Nanobody variants against a bacterial HicA toxin

The surface this nanobody covers combines helices, strands and connecting loops, with charged side chains set among small hydrophobic patches. It belongs to a bacterial addiction module toxin of the HicA family. Every structure here is computed, and every verdict on binding is drawn from those predictions, with nothing measured.

Target sequence: MGLLSGLSYRDIARKLRVAGFEFDRTAKGSHEIWRNKLDGRRTTVPHHPGTLPEGTVRAIIRQAGLSVSEFIDL

Starting nanobody: EVQLVESGGGLVQPGGSLRLSCAASGFTFSDNLMSWVRQAPGKGLEWIGRISPRGYTSYNPSLKSLVTISRDNSKNTLYLQMNSLRAEDTATYYCATVTDDPNSNSVKHYWGQGTTVTVSS

Modelled complex:
């Protein structure tokens, strides 16, 4: 029942794109590096089926330099 | 065609305030995250902050005390309020947005032409 529950890779990727991130490269373990050229941030996103754990989503948001409120609003 | 046009730059005294505007057209402004970026003479780009479609903001920590970003979705206009300006705030100020490319993992970036702010006595 958390604010960040139920988000899939597709949901995360869409929100990151709207925030100005784009896919940069694949890393180990099906993890992807996404970069935002506007603010110089990067974040790492696992690409696998199903929803991502809330803790993983929080880490993605934090590394992206976004607040939870901004991210939900996207 | 996406267009972003900044205005409101000019000469201001140290300690002064200025509000910049960015008029947007060619996309659904109310659905897009908007950003402000600046470039001081001879320097690289410096991110100022951004504002979500519904008004949630984030700022560069070094500038947070000086700036406020707002938007008026009914007027397709983005604003940057700057206060307590210093000589080091002299720069060209740009608004920016990105659009999603659903056929690839990339985005398309759009920038305005910029408006110049000079802080000098």
């Amino acid at each position: 029942m958390g604010l960040l529950s139920g988000l899939s890779y597709r949901d995360i990727a869409r929100k990151l794109r709207v925030a100005g991130f784009e896919f940069d490269r694949t890393a180990k373990g099906s993890h992807e590096i996404w970069r935002n050229k506007l603010d110089g941030r990067r974040t790492t996103v696992p690409h696998h089926p199903g929803t991502l754990p809330e803790g993983t989503v929080r880490a993605i948001i934090r590394q992206a330099g976004l607040s939870v409120s901004e991210f939900i609003d996207l | 065609e996406v267009q972003l046009v900044e205005s409101g730059g000019g000469l201001v005294q140290p300690g002064g305030s200025l509000r910049l505007s960015c008029a947007a057209s060619g996309f659904t402004f109310s659905d897009n995250l908007m950003s402000w970026v600046r470039q001081a003479p001879g320097k690289g780009l410096e991110w100022i902050g951004r504002i979500s479609p519904r008004g949630y903001t984030s700022y560069n920590p070094s500038l947070k005390s000086l700036v406020t970003i707002s938007r008026d979705n009914s007027k397709n206009t983005l604003y940057l309020q700057m206060n307590s300006l210093r000589a080091e705030d002299t720069a060209t100020y740009y608004c920016a947005t990105v659009t999603d490319d659903p056929n690839s993992n990339s985005v398309k970036h759009y920038w305005g032409q910029g408006t110049t702010v000079t802080v000098s006595s």

The binder's CDR2 loop faces the acidic target residues E70 and D73, while CDR3 reaches target R17, G20 and E22. L33 in CDR1 rests against target A19 and L74, and the framework's W47 and W111 meet target L38. Throughout, residues not marked as the target's belong to the binder.

What does D100→P do in CDR3? It is predicted to improve binding. The aspartate's salt bridge with target R17 gives way to proline resting against that arginine, and S106 gains a hydrogen bond to target E22. Proline may steady the loop enough to outweigh the lost charge pair. This candidate becomes the best design so far.

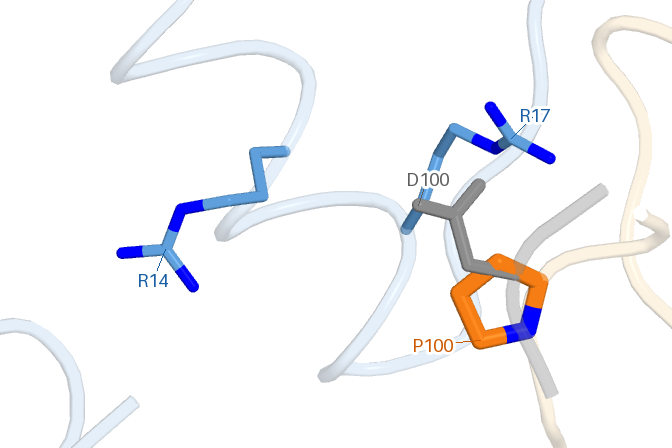
D100→P beside target R14 and R17, with the old side chain gray, the new one orange and the target's residues blue. These views use one predicted model apiece and draw its polar contacts as dashes; a bond that most other predictions lack is treated as absent in the text.

How does S106→R/H109→Y fare further along CDR3? The modelled interaction gets stronger, and both changes are kept. R106 trades serine's hydrogen bond to target E22 for packing, and bonds to the backbone of target F23. Where histidine lay against target L38, Y109 covers target G20, K37 and L38 and hydrogen-bonds to the G20 and K37 backbones. N105 also engages target Y9, F23 and W34. This candidate alone cannot divide the credit.

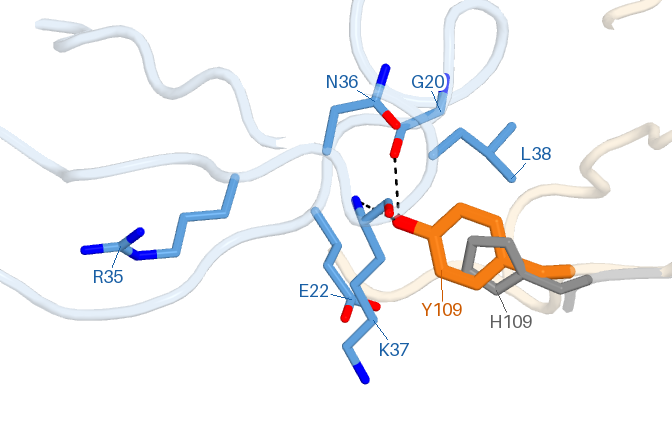
H109→Y with target G20, E22, K37 and L38.

What comes of S35→L/Y56→R, in CDR1 and CDR2? The pair scores far below the best design so far and is dropped. Position 35 only grazes target L38 either way. R56 keeps tyrosine's contacts with target S69 and E70 but loses target D73, and N105 loses its bonds to target Y9 and F23. A new salt bridge from R106 to target E22 evidently does not compensate. Either change could be responsible.

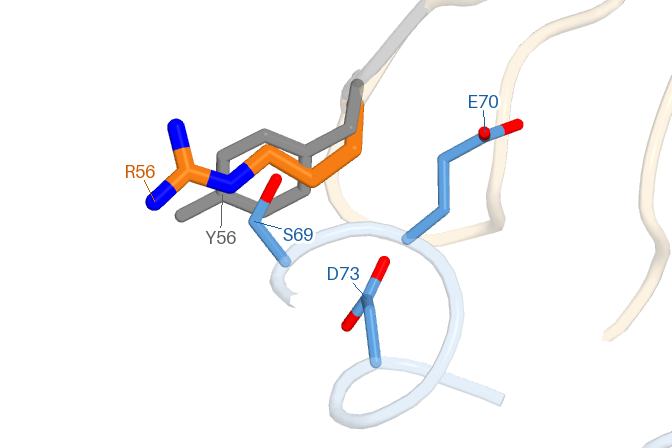
Y56→R with target S69, E70 and D73.

And S52→K/A96→S, in CDR2 and CDR3? It is predicted to impair binding and is set aside. Lysine replaces serine's hydrogen bond to target D73 with a salt bridge and reaches the backbone of target E70, while position 96 stays at the fringe of target L38. However, L33 leaves target A19 and L74, and R54 loses its backbone bond to target D73. Fitting the longer side chain may displace its neighbours.

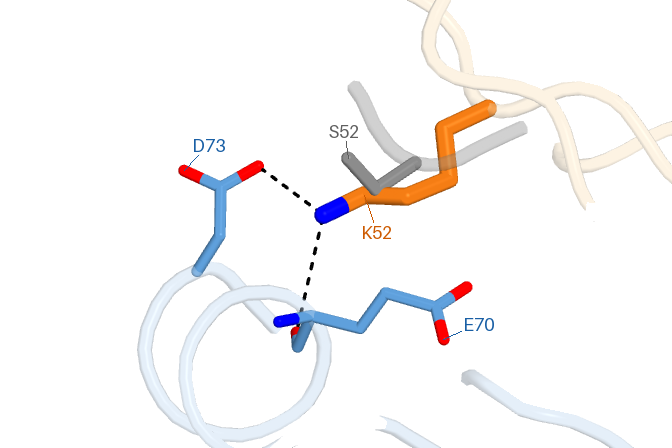
S52→K with target E70 and D73.

What if CDR3 takes adjacent tryptophans, P100→W/D101→W? The pair is predicted to be harmless but no help, so it is not kept. W100 lies against target R17, as proline does, and adds target V18. Position 101 goes from brushing target R17 to having no lasting contact. There seems to be room for bulk here, but little reward.

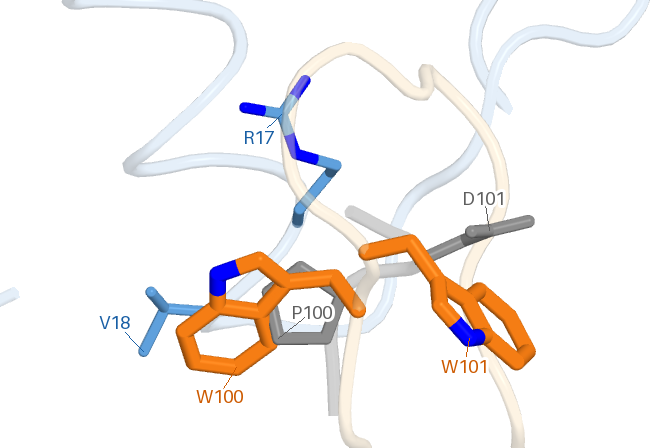
P100→W/D101→W with target R17 and V18.

Does Y56→T/N105→D, in CDR2 and CDR3, make a difference? The modelled interaction gets weaker, and neither change stays. T56 touches target E70 and hydrogen-bonds to target D73 but lacks the ring's reach to target S69. D105 retains the backbone pairing with target F23 while losing asparagine's hydrogen bonds to target Y9 and R17. Losses at either site could explain the result.

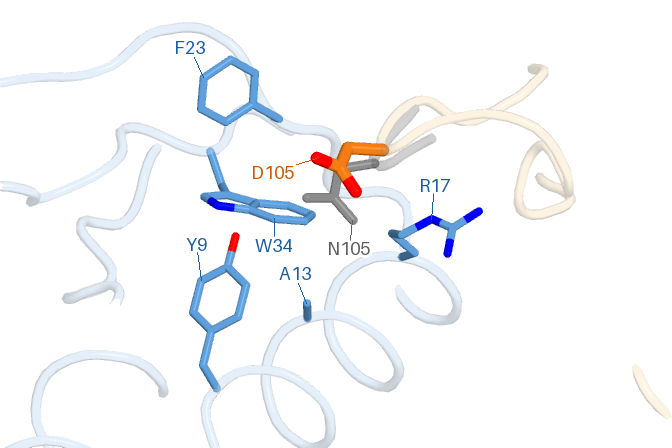
N105→D with target Y9, R17, F23 and W34.

What happens with V107→H in CDR3? This candidate is less likely to bind, by the model, so valine stays. Valine nestles against target R17 and E22, with its backbone bonded to the glutamate, whereas histidine keeps only the arginine contact. P100 also leaves target R17, and N105 loses its bonds to target Y9 and F23, suggesting that the larger ring unseats the loop.

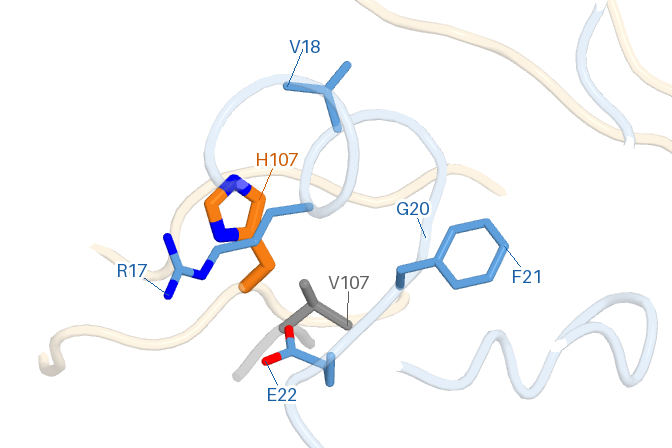
V107→H with target R17, G20 and E22.

Where does P53→S/N105→G, in CDR2 and CDR3, land? It scores below the best design so far and goes no further. Proline only skims target D73 and L74, while serine hydrogen-bonds to the aspartate. G105 makes a backbone bond to target R17 but gives up target Y9, F23 and W34, and L33 loses its hydrophobic contacts. Glycine may loosen CDR3, though its effect is not isolated.

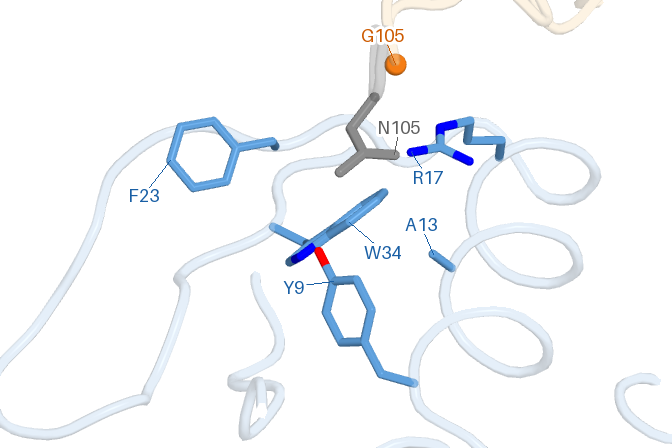
N105→G with target Y9, R17, F23 and W34.

How does R50→K in CDR2 compare? Predicted binding is about the same, and arginine is retained. Lysine preserves the salt bridge to target E70 but drops the one to target D39, along with the hydrogen bond to the backbone of target G65. Those extra links appear dispensable while a positive charge still meets the glutamate.

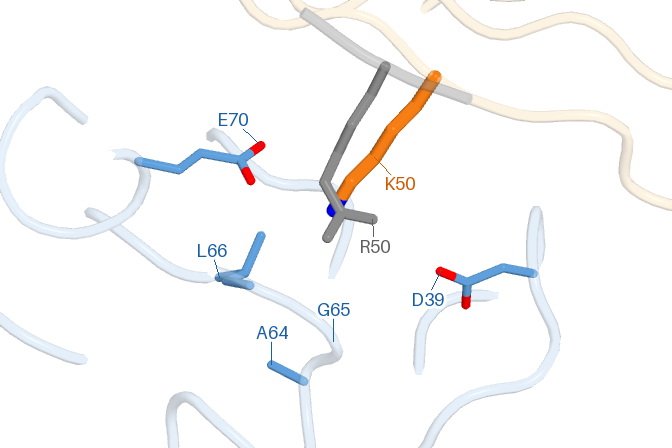
R50→K with target D39, G65 and E70.

What is the effect of R106→V in CDR3? The change is predicted to be harmful and is discarded. Arginine lies along target E22 and bonds to the backbone of target F23, but valine hardly reaches the glutamate. Next door, N105 loses its contacts with target Y9, F23 and W34, so the long side chain may help hold this stretch in place.

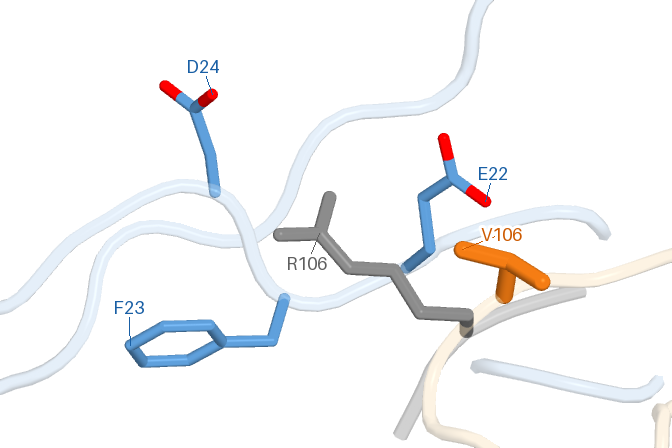
R106→V with target E22, F23 and D24.

What about L33→K/R50→Q, in CDR1 and CDR2? By the model, this candidate is far less likely to bind, and it is rejected. It cannot be placed reliably on the target, so its new contacts are unknown. Lysine puts charge where leucine meets hydrophobic target A19 and L74, and glutamine removes the charge paired with target D39 and E70. Either or both could account for the drop.

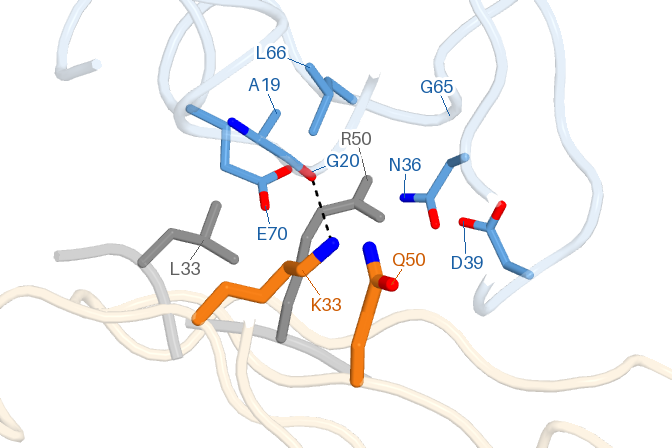
L33→K/R50→Q with target A19, D39, G65 and E70.

How does CDR3 respond to Y109→R? The modelled interaction weakens, so tyrosine remains. Arginine keeps the bond to the backbone of target G20 and adds a salt bridge with target E22, but abandons target K37 and L38. N105 also slips from target Y9, F23 and W34. A charge pair seems a poor exchange for the ring's fit against this target loop.

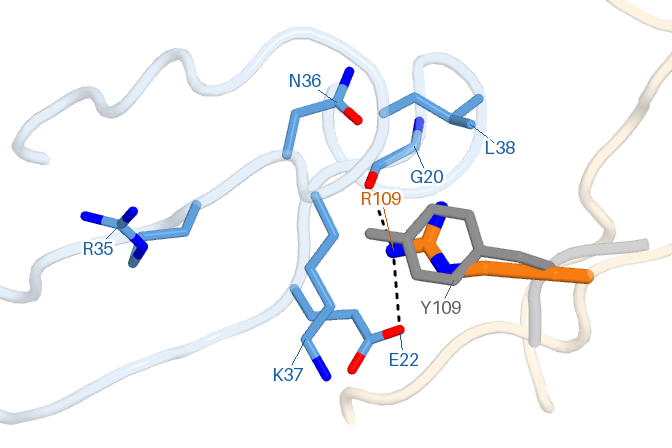
Y109→R with target G20, E22, K37 and L38.

What does V107→K bring to CDR3? It is predicted to impair binding severely and is not adopted. Lysine touches target R17 but loses valine's packing and backbone bond with target E22, and P100 and N105 lose contacts as they do with histidine. A long, positive side chain beside the target's arginine may add repulsion to a poor fit.

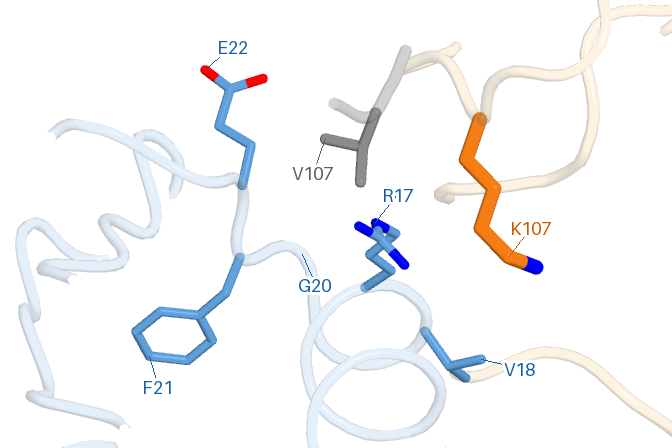
V107→K with target R17, G20 and E22.

Does Y56→H in CDR2 alter the prediction? It scores about level with the best design so far, which stands. Histidine still lies against target E70 and D73, though it lacks tyrosine's contact with target S69 and L33 leaves target A19 and L74. A smaller aromatic ring appears sufficient over this helix.

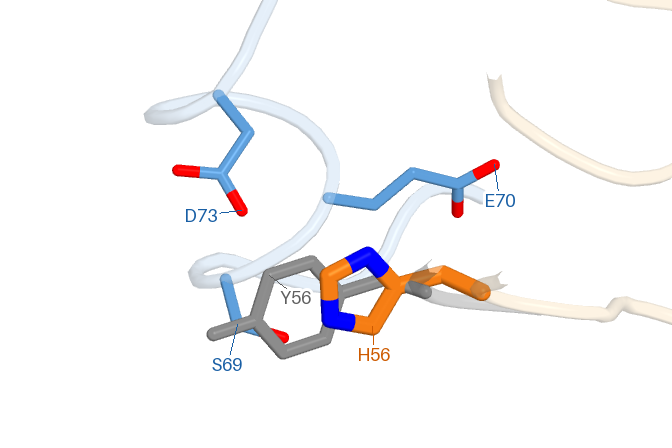
Y56→H with target S69, E70 and D73.

What follows when R106→G removes a CDR3 side chain? Modelled binding gets weaker, and arginine keeps its place. Glycine makes only glancing contact with target R17 and E22, and the bond to the backbone of target F23 disappears. N105 loses the same contacts as with valine at 106, supporting the idea that arginine braces its neighbour.

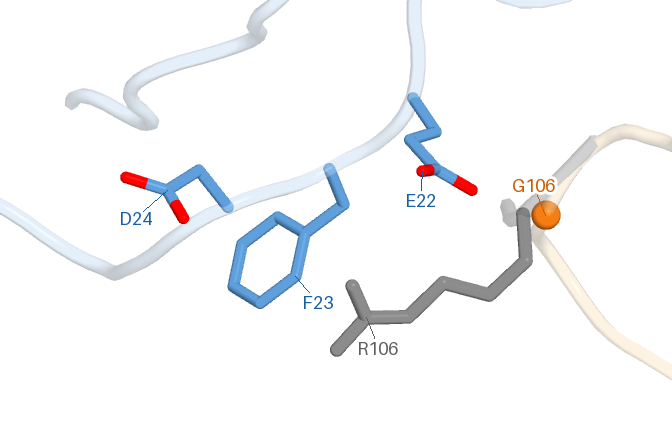
R106→G with target E22, F23 and D24.

And D101→N, which removes a charge from CDR3? The modelled interaction is essentially unchanged, and the change is not carried forward. Aspartate and asparagine alike only brush target R17, although N105 gains some packing against target F23. This charge probably lies too far out to matter.

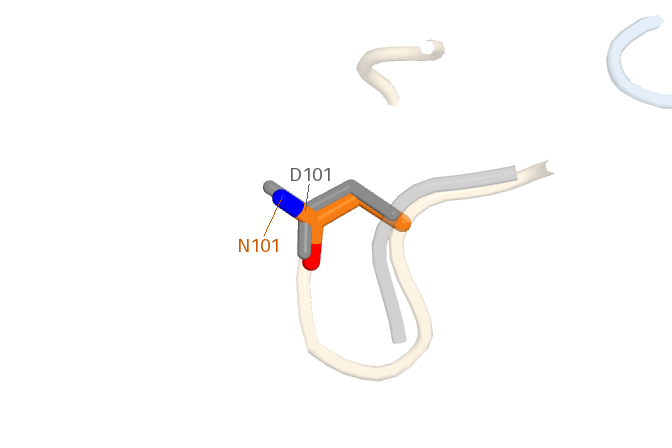
D101→N, with no target residue near enough to be drawn.

How does Y109→M in CDR3 perform? It scores below the best design so far and is left behind. Methionine preserves packing against target K37 and L38 but loses the hydrogen bonds to the backbones of target G20 and K37, and N105 loses its bond to target Y9. Hydrophobic contact alone apparently cannot replace a ring bearing a hydroxyl.

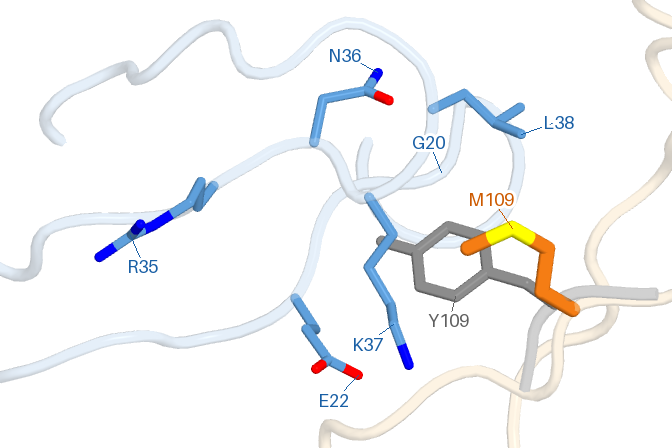
Y109→M with target G20, K37 and L38.

What results from P53→R/V107→H, in CDR2 and CDR3? The modelled interaction gets much weaker, and the pair is dropped. Unlike the marginal proline, R53 forms a salt bridge with target D73 and bonds to its backbone. H107 again keeps target R17 and loses target E22. The pair fares worse than V107→H alone, hinting that arginine adds a cost despite its new contacts.

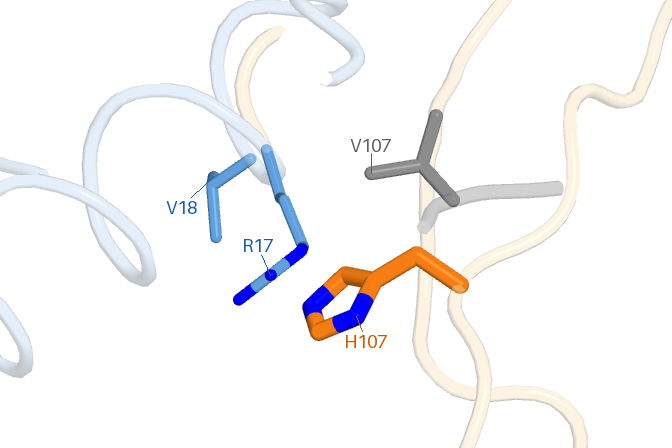
V107→H with target R17 and V18, the old binder laid onto the new pose.

What does S58→G do in CDR2? It is predicted to be helpful and is kept. Serine hydrogen-bonds to target E70, whereas glycine has no persistent contact. L33 also loses target L74, R50 its salt bridge with target D39, and S52 its hydrogen bond to target D73. These contacts do not explain the gain.

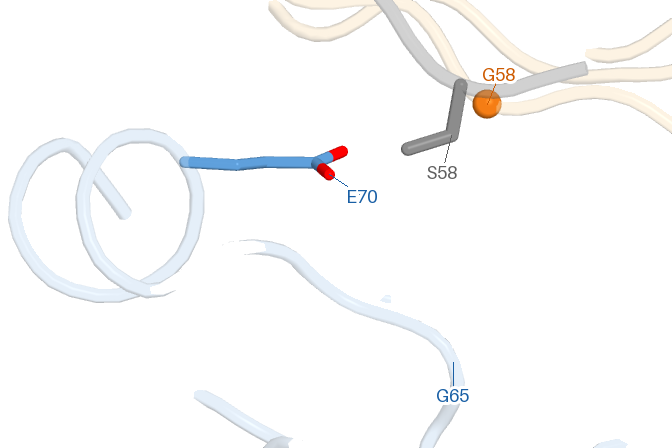
S58→G with target G65 and E70.

The best design overall carries S58→G/D100→P/S106→R/H109→Y. It scores far above the starting nanobody, and its interface is predicted with confidence.

Final sequence: EVQLVESGGGLVQPGGSLRLSCAASGFTFSDNLMSWVRQAPGKGLEWIGRISPRGYTGYNPSLKSLVTISRDNSKNTLYLQMNSLRAEDTATYYCATVTPDPNSNRVKYYWGQGTTVTVSS

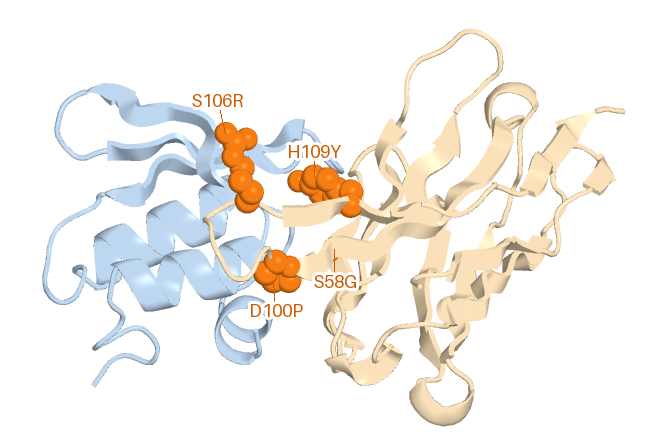
The whole final complex, with the target pale blue, the binder pale orange and the side chains that differ from the start as orange spheres.

What, then, does this target want from a binder? The predictions favor a CDR3 fitted closely against target R17, E22 and F23 and the loop bearing target K37 and L38. That means a long arginine at 106, a compact valine at 107 and a tyrosine at 109 that both packs and hydrogen-bonds. Proline or tryptophan suits position 100, and 101 is permissive. Asparagine at 105 links to target Y9, F23 and W34, although it is never changed on its own.

Elsewhere, the favored designs keep a positive residue at 50 facing target E70, an aromatic ring at 56 over target E70 and D73, and glycine at 58. The best also retains L33 against target A19, R54 paired with target D73, and W47 and W111 around target L38. The predictions argue against larger polar or positive residues at 107, short ones at 106, arginine or methionine at 109, and charging position 33 while neutralizing 50. They give little reason to pursue an extra salt bridge if existing packing and backbone hydrogen bonds are lost in return.